The target is a bacterial polymerase beta nucleotidyltransferase domain-containing protein.

Target sequence: MKLGFKSIQEILSKHPQVLFSYLFGSFAKGKTHAASDLDIGVYVSENNEVKREALLDSIYNDLVKSKLPASLDLVDLRKLPSHVSYEIVAKGQILMCRDEKERIEFSCRVLREYFDMEYYRQRYYKKMMDRIEGGRFGHL

Starting minibinder: MDEQEREHLVRRLKAMIKLAERDFGVDVNEDAEELAERVLRIFPGTASVLEDVTEEELMEAFREAIREVREEQ

Predicted starting complex, target first:
Amino acid sequence: MKLGFKSIQEILSKHPQVLFSYLFGSFAKGKTHAASDLDIGVYVSENNEVKREALLDSIYNDLVKSKLPASLDLVDLRKLPSHVSYEIVAKGQILMCRDEKERIEFSCRVLREYFDMEYYRQRYYKKMMDRIEGGRFGHL
Amino acid sequence: MDEQEREHLVRRLKAMIKLAERDFGVDVNEDAEELAERVLRIFPGTASVLEDVTEEELMEAFREAIREVREEQ
Repeated sequence: MKLGFKSIQEILSKHPQVLFSYLFGSFAKGKTHAASDLDIGVYVSENNEVKREALLDSIYNDLVKSKLPASLDLVDLRKLPSHVSYEIVAKGQILMCRDEKERIEFSCRVLREYFDMEYYRQRYYKKMMDRIEGGRFGHL
Repeated sequence: MDEQEREHLVRRLKAMIKLAERDFGVDVNEDAEELAERVLRIFPGTASVLEDVTEEELMEAFREAIREVREEQ
């Protein structure tokens, strides 16, 4: 992990309900530019959505009080579409983790959901392409 | 298992192998059967939407996925 993220890791680690966190987007890929956001995802143990929003607000405030290298984009890992979650798991970097079992289970769910959805999307696309091509041949 | 299902399985297994290497330090150059076993231990339930995948089919797809990952390095 680069030196610039040590304070972020320390702040996240002081929030006991943060089970794990990912850096994603351009900063995780090492391909930043002047307009890049600092993209951070957190997985919080709180199951109530309203309480989770309050916890994310608290985490956000603590993070922005530190000297961040860019505008912060803080997301709830429990509320993301499958393709976003997959990008985070597959291409992101772990910032901190206090519950490895939960992180592994999250990774498994994200992979399963993403590839199950890709499977159904691929089948829908194939059926559409077959209908379009079949119609062209049917006019001959 | 048809070709579309096999190709999907290979893509899924590639993602699992890459993540196992990055996050768990798995050596993608080790023996293919040992590598497959380690990856499956980390990520169980690899073919949840593809019912009735045989052990033979799964292992063949693993060998293809491993070959592709190695080629990308």

All structures and binding effects here are model predictions, and experiments might show otherwise.

## Mutant 1: position 8

Q: Is the binder mutation p.His8Thr affinity-enhancing, affinity-reducing or affinity-neutral?

A: Strongly affinity-reducing, by prediction. His8, in the binder's first helix, lies against target Phe115 and Tyr119 and hydrogen-bonds to the Phe115 backbone. With threonine, the model cannot place the binder reliably. A short, branched side chain probably cannot replace a ring that both packs and bonds.

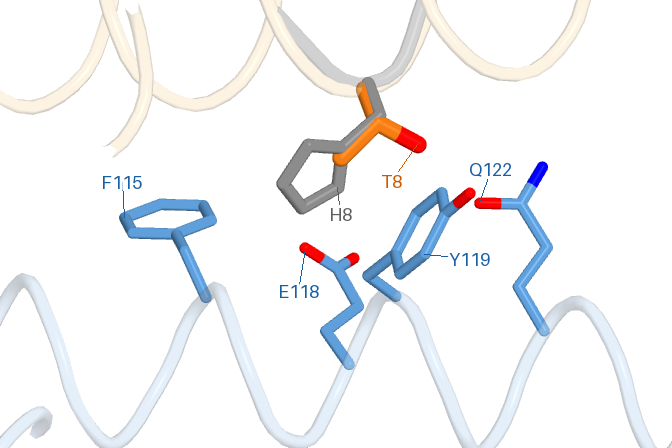
p.His8Thr is laid onto the parent's pose near target Phe115 and Tyr119, with the old side chain gray, the new one orange and target residues blue. The close-ups each come from a single predicted structure, whose polar contacts are dashed; the text follows the consensus of the predictions, so the two can differ.

## Mutant 2: position 44

Q: Should p.Pro44Gln bind worse than the parent sequence?

A: Yes, far worse, the model predicts. Pro44, in a binder loop, only grazes target Cys108 and Arg112, and glutamine makes no lasting contact. Further along, binder Val49 loses its packing on target Asp116, Tyr119 and Tyr120. Proline restricts the backbone, so its job may be to shape the loop.

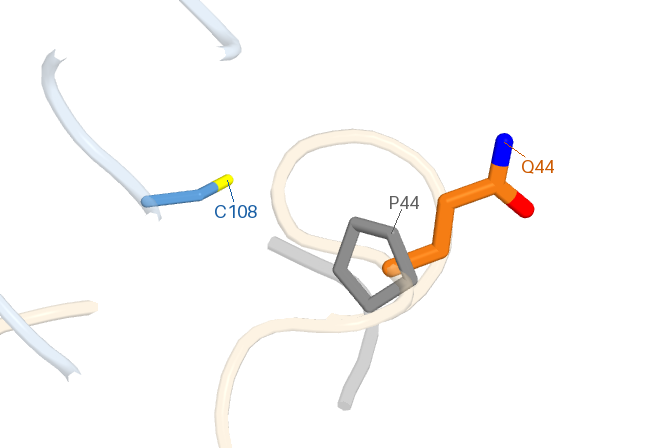
p.Pro44Gln is shown beside target Cys108.

## Mutant 3: position 50

Q: How does p.Leu50Ala compare with the parent sequence?

A: It probably matches it in predicted binding. Alanine gives up the loop leucine's packing on target Tyr119, and binder Val49 loses touch with target Tyr120. Both contacts appear dispensable.

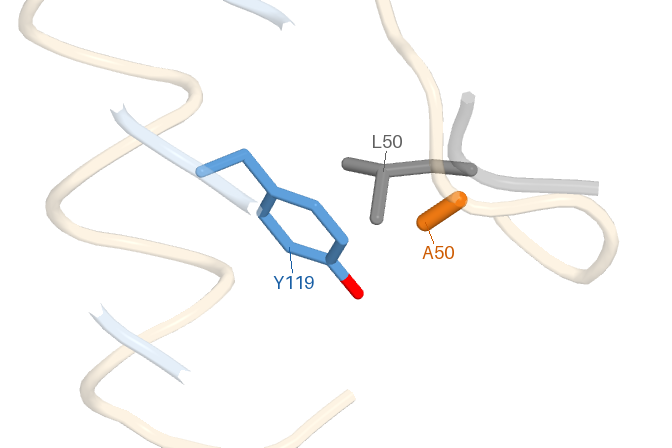
p.Leu50Ala is shown beside target Tyr119.

## Mutant 4: position 15

Q: Would you expect p.Ala15Ser to loosen the binder's hold?

A: Yes, the modelled hold loosens. Ala15, in the first helix, rests against target Tyr86 and Phe115. Serine keeps both contacts and adds a hydrogen bond to Tyr86. That bond may not repay the cost of taking a hydroxyl out of water and fitting it between aromatic rings.

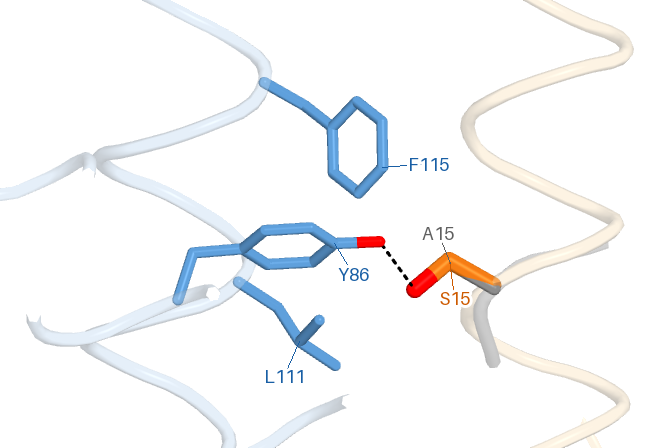
p.Ala15Ser is shown with target Tyr86, Leu111 and Phe115.

## Mutant 5: position 44

Q: Does p.Pro44Lys enhance affinity, reduce it or leave it alone?

A: It greatly reduces predicted affinity. Lysine finds no stable partner. Binder Asp23 gains packing on target Ile94, and the binder's Gly45 backbone bonds to target Arg112. However, binder Val49 leaves target Asp116 and Tyr120, and binder Arg11 loses its hydrogen bond to target Gln122. Removing proline again seems to disturb the fit elsewhere.

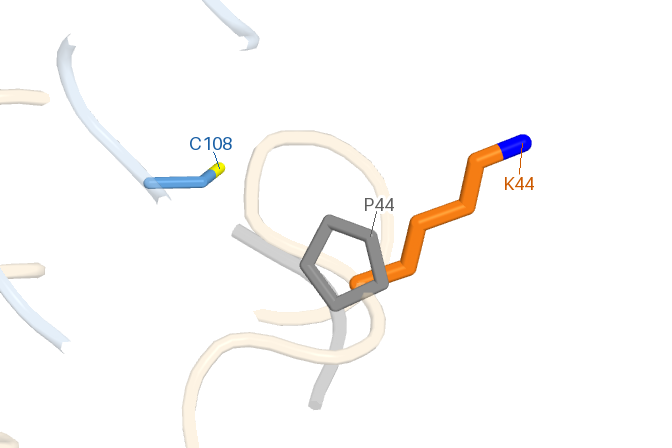
p.Pro44Lys is shown beside target Cys108.

## Mutant 6: position 49

Q: Should p.Val49Ala be a weaker binder than the parent sequence?

A: No, it is predicted to bind about as well. Alanine reaches the same target residues as valine: Asp116, Tyr119 and Tyr120. The loop apparently sits close enough here for a methyl group to suffice.

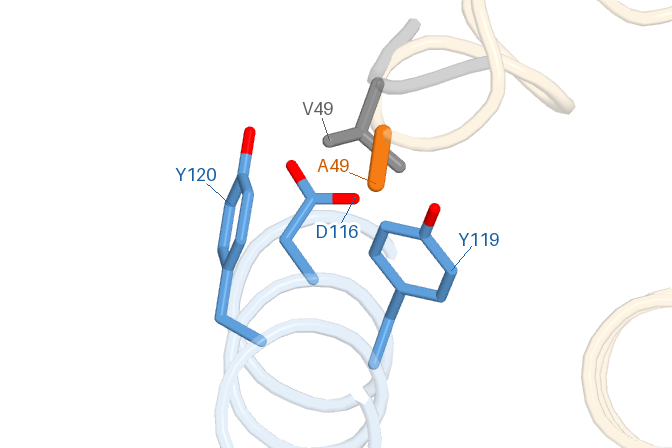
p.Val49Ala is shown with target Asp116, Tyr119 and Tyr120.

## Mutant 7: position 11

Q: How does p.Arg11Ser fare against the parent sequence?

A: It probably underperforms in predicted binding. From the first helix, Arg11 forms a salt bridge with target Glu118 and a hydrogen bond with target Gln122. Serine loses both and merely brushes target Phe115, presumably because it lacks the reach and the charge.

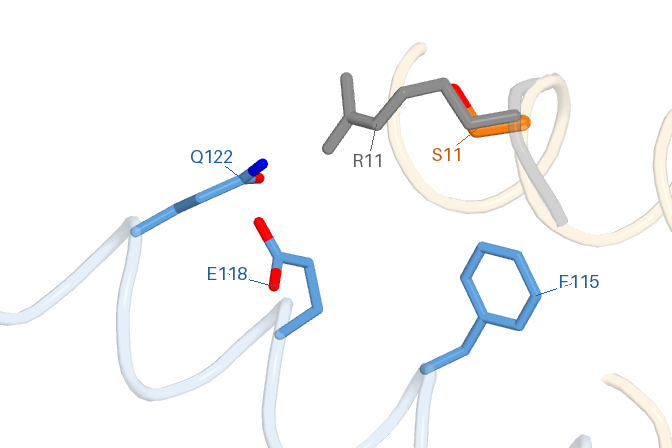
p.Arg11Ser is shown with target Phe115, Glu118 and Gln122.

## Mutant 8: position 22

Q: Would p.Arg22Leu loosen the binder's grip?

A: Yes, the predicted grip loosens drastically. Arg22, late in the first helix, hydrogen-bonds to the backbone of target Val89, Ala90 and Gly92, where a helix ends. Exposed carbonyls at such sites suit arginine's several donors. Leucine's side chain offers none, and no trustworthy binding pose emerges.

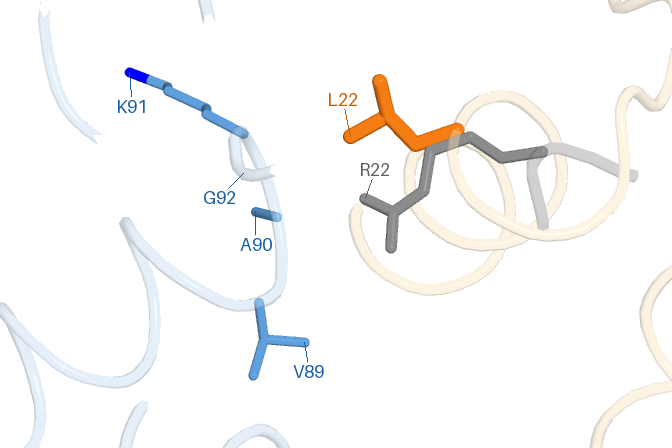
p.Arg22Leu is shown with target Val89, Ala90, Lys91 and Gly92.

## Mutant 9: position 44

Q: Where does p.Pro44Asp belong: enhancing, reducing or neutral?

A: It is computed to be affinity-reducing, though less so than glutamine or lysine. Aspartate makes no steady contact. The binder's Gly45 backbone bonds to target Arg112, while binder Val49 and Leu50 leave target Tyr120 and Tyr119, respectively. Those two losses were harmless in p.Leu50Ala, so they hardly explain this result. With neutral, positive and negative replacements all falling short, proline's rigidity is the likelier factor.

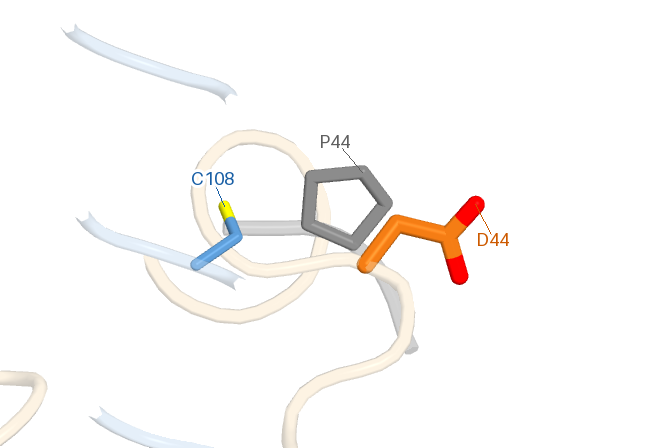
p.Pro44Asp is shown beside target Cys108.

## Mutant 10: position 23

Q: Should p.Asp23Tyr bind less well than the parent sequence?

A: Yes, much less well, by prediction. Asp23, in the first helix, forms a salt bridge with target Arg103. Tyrosine removes the charge and adds a bulky ring, and the binder's placement becomes uncertain. Either change could be responsible.

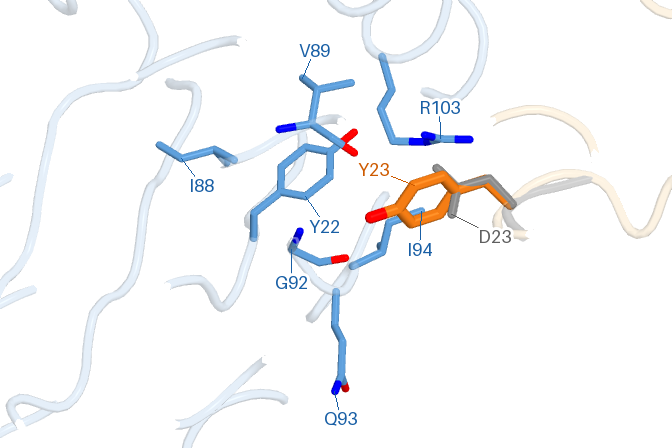
p.Asp23Tyr is laid onto the parent's pose near target Val89, Ile94 and Arg103.

## Mutant 11: position 22

Q: How does p.Arg22Val measure up to the parent sequence?

A: Its predicted binding falls far short. Like leucine, valine has no side-chain donors for the backbone of target Val89, Ala90 and Gly92, and again there is no reliable pose. The same result with two sizes of hydrophobic residue suggests that this site needs arginine's polar tip.

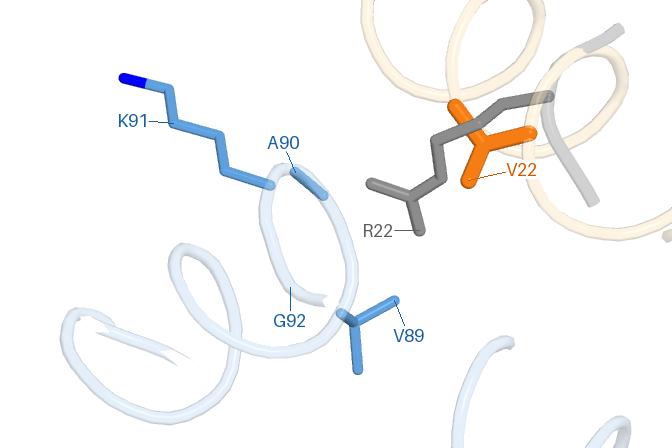
p.Arg22Val is shown with target Val89, Ala90, Lys91 and Gly92.

## Mutant 12: position 12

Q: Would you expect p.Arg12Met to weaken the hold?

A: Yes, the computed hold weakens. Arg12, in the first helix, packs against target Phe115 and pairs with target Asp116. Methionine preserves only the packing. Binder Glu5 also loses its hydrogen bond to target Tyr119, and binder Arg11 its bonds to target Glu118 and Gln122. The lost salt bridge may help position this whole stretch of helix.

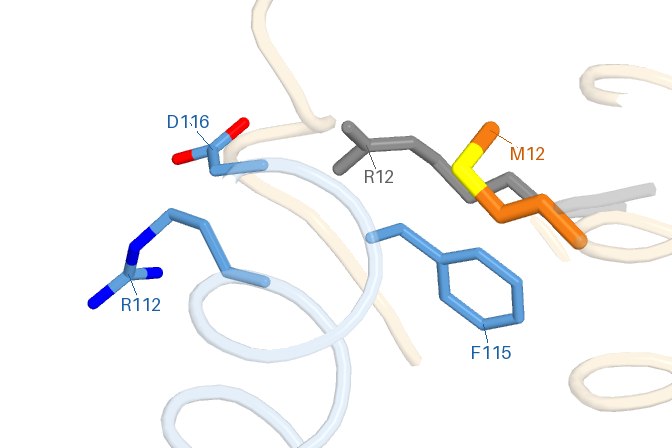
p.Arg12Met is shown with target Arg112, Phe115 and Asp116.

## Mutant 13: position 16

Q: Is p.Met16Glu enhancing, reducing or neutral for affinity?

A: Sharply reducing, in the prediction. Both side chains make only glancing contact with target Leu111, and the loss of binder Arg11's bond to target Gln122 seems too small an explanation. Perhaps methionine helps pack the first helix within the binder, where a charge would be costly.

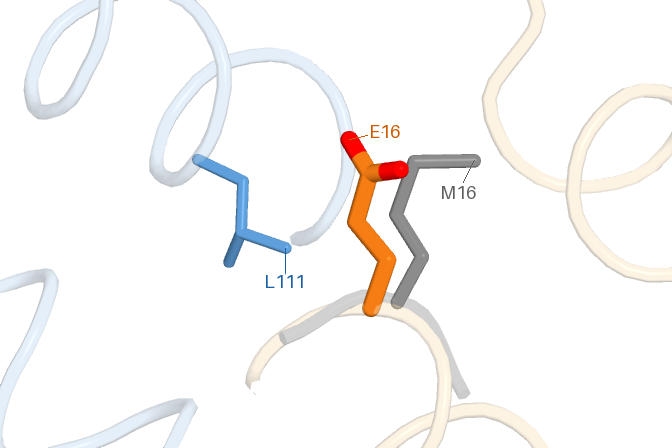
p.Met16Glu is shown beside target Leu111.

## Mutant 14: position 4

Q: Should p.Gln4Glu bind worse than the parent sequence?

A: No, about the same, according to the model. Gln4, near the start of the first helix, packs on target Gln122. Glutamate instead lies against target Lys126 and forms a salt bridge with it. Exposed charge pairs compete with water, which may be why the exchange brings no clear gain.

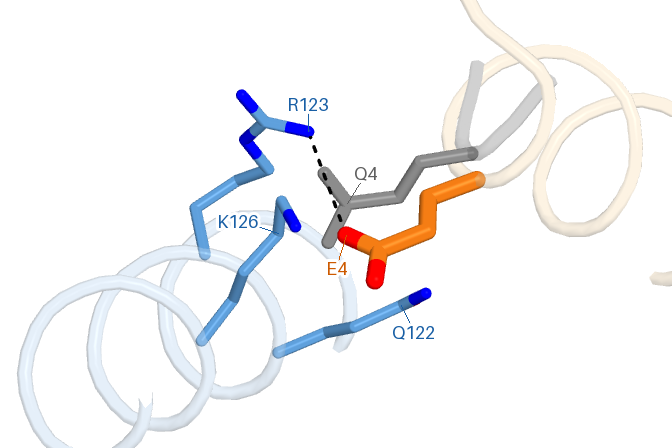
p.Gln4Glu is shown with target Gln122, Arg123 and Lys126.

## Mutant 15: position 5

Q: How does p.Glu5Asp compare with the parent sequence?

A: It probably outperforms it in predicted binding. Glu5 packs against target Tyr119 and hydrogen-bonds to it, while aspartate shows only the packing in this model. These contacts do not explain the gain, though a shorter side chain has less freedom to lose on binding. This mutant becomes the parent sequence.

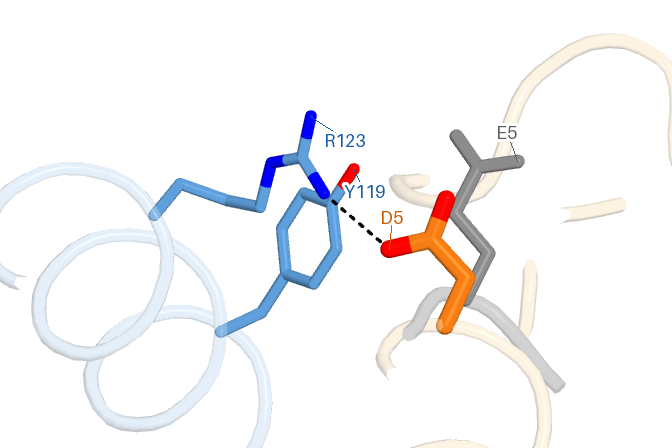
p.Glu5Asp is shown with target Tyr119 and Arg123.

## Mutant 16: position 4

Q: Would you expect p.Gln4Phe to loosen the hold?

A: No, it tightens the predicted hold. In the current parent, Gln4 packs on target Gln122 and makes a hydrogen bond to it involving the backbone. Phenylalanine lacks that bond but spreads across target Tyr119, Gln122, Arg123 and Lys126. Arginine and lysine have long hydrocarbon stems, so this polar-looking patch may reward a broad ring more than glutamate's charge. The mutation joins p.Glu5Asp in the parent sequence.

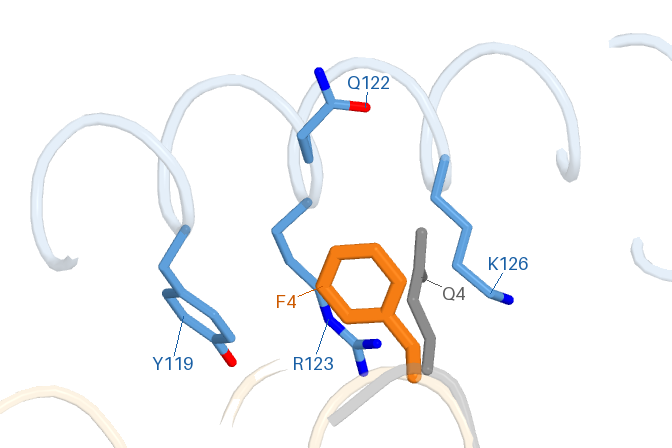
p.Gln4Phe is shown with target Tyr119, Gln122, Arg123 and Lys126.

## Mutant 17: position 2

Q: Does p.Asp2Gln raise affinity, lower it or leave it unchanged?

A: Predicted affinity is about unchanged. Asp2, just before the first helix, forms a salt bridge with target Arg123. Glutamine makes no lasting contact, and binder Asp5 also loses its bridge to Arg123. These pairings near the chain's end seem to contribute little, so the parent sequence stays.

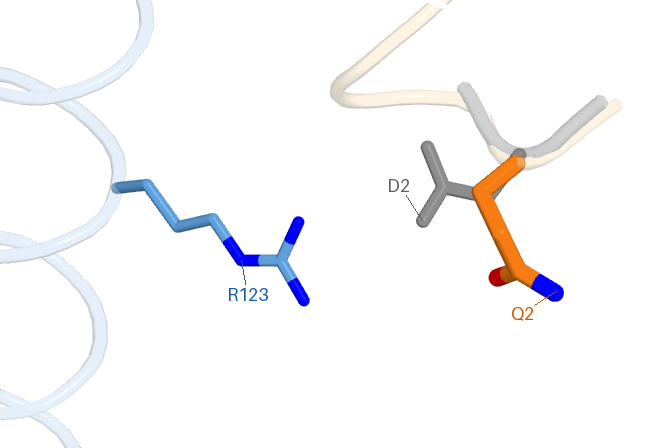
p.Asp2Gln is shown beside target Arg123.

## Mutant 18: position 15

Q: Should p.Ala15Ile bind worse than the parent sequence?

A: Yes, predicted binding is worse. Isoleucine packs on target Phe115 as alanine does, and binder Leu19 gains contact with target Ala90, so no lost contact explains the result. Together with the serine mutant, it suggests a snug site that prefers a small, nonpolar, helix-friendly residue.

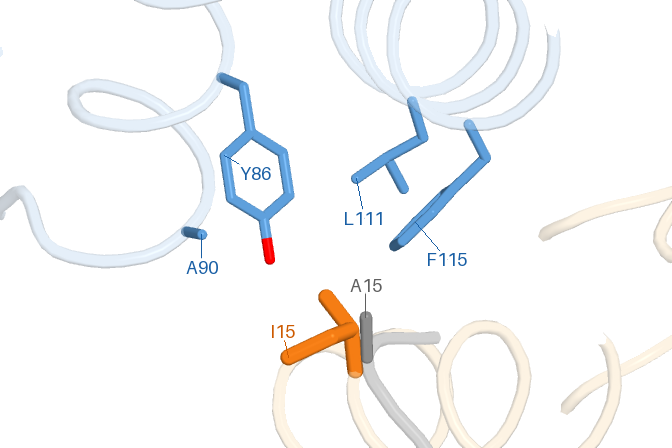
p.Ala15Ile is shown with target Tyr86, Ala90, Leu111 and Phe115.

## What the predictions favor

The best design is p.Gln4Phe/p.Glu5Asp, with a confidently modelled interface and far better predicted binding than the starting sequence.

Final sequence: MDEFDREHLVRRLKAMIKLAERDFGVDVNEDAEELAERVLRIFPGTASVLEDVTEEELMEAFREAIREVREEQ

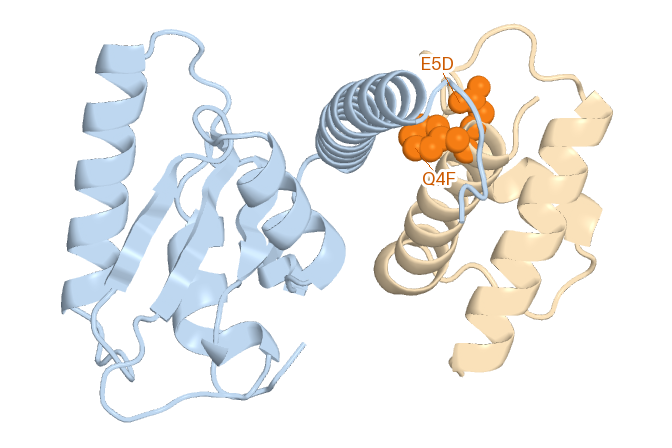
The final complex is shown with the target pale blue, the binder pale orange and the changed side chains, Phe4 and Asp5, as orange spheres.

The predictions favor a binder whose first helix carries most of the interface. At its start, they prefer a broad aromatic ring at position 4, against target Tyr119, Gln122, Arg123 and Lys126, and a short acid at position 5. In the final model, binder Asp5 hydrogen-bonds to target Tyr119 and pairs with target Arg123.

Along the middle, they favor binder His8 against target Phe115 and Tyr119, binder Arg11 and Arg12 opposite target Glu118 and Asp116, and a small alanine at 15 against target Phe115. At the far end, binder Arg22 supplies donors to the target backbone at Val89, Ala90 and Gly92, while binder Asp23 meets target Arg103. Binder Leu19, Phe24 and Phe43 add hydrophobic packing, though none was varied.

Binder Met16 and Pro44 are worth keeping despite their slight contact, probably for the shape they maintain. Positions 2, 49 and 50 each tolerate the change tried. The predictions warn against shortening His8, removing the charges at 11, 12, 22 or 23, putting a hydroxyl or bulk at 15, adding an acid at 16, and replacing the loop proline.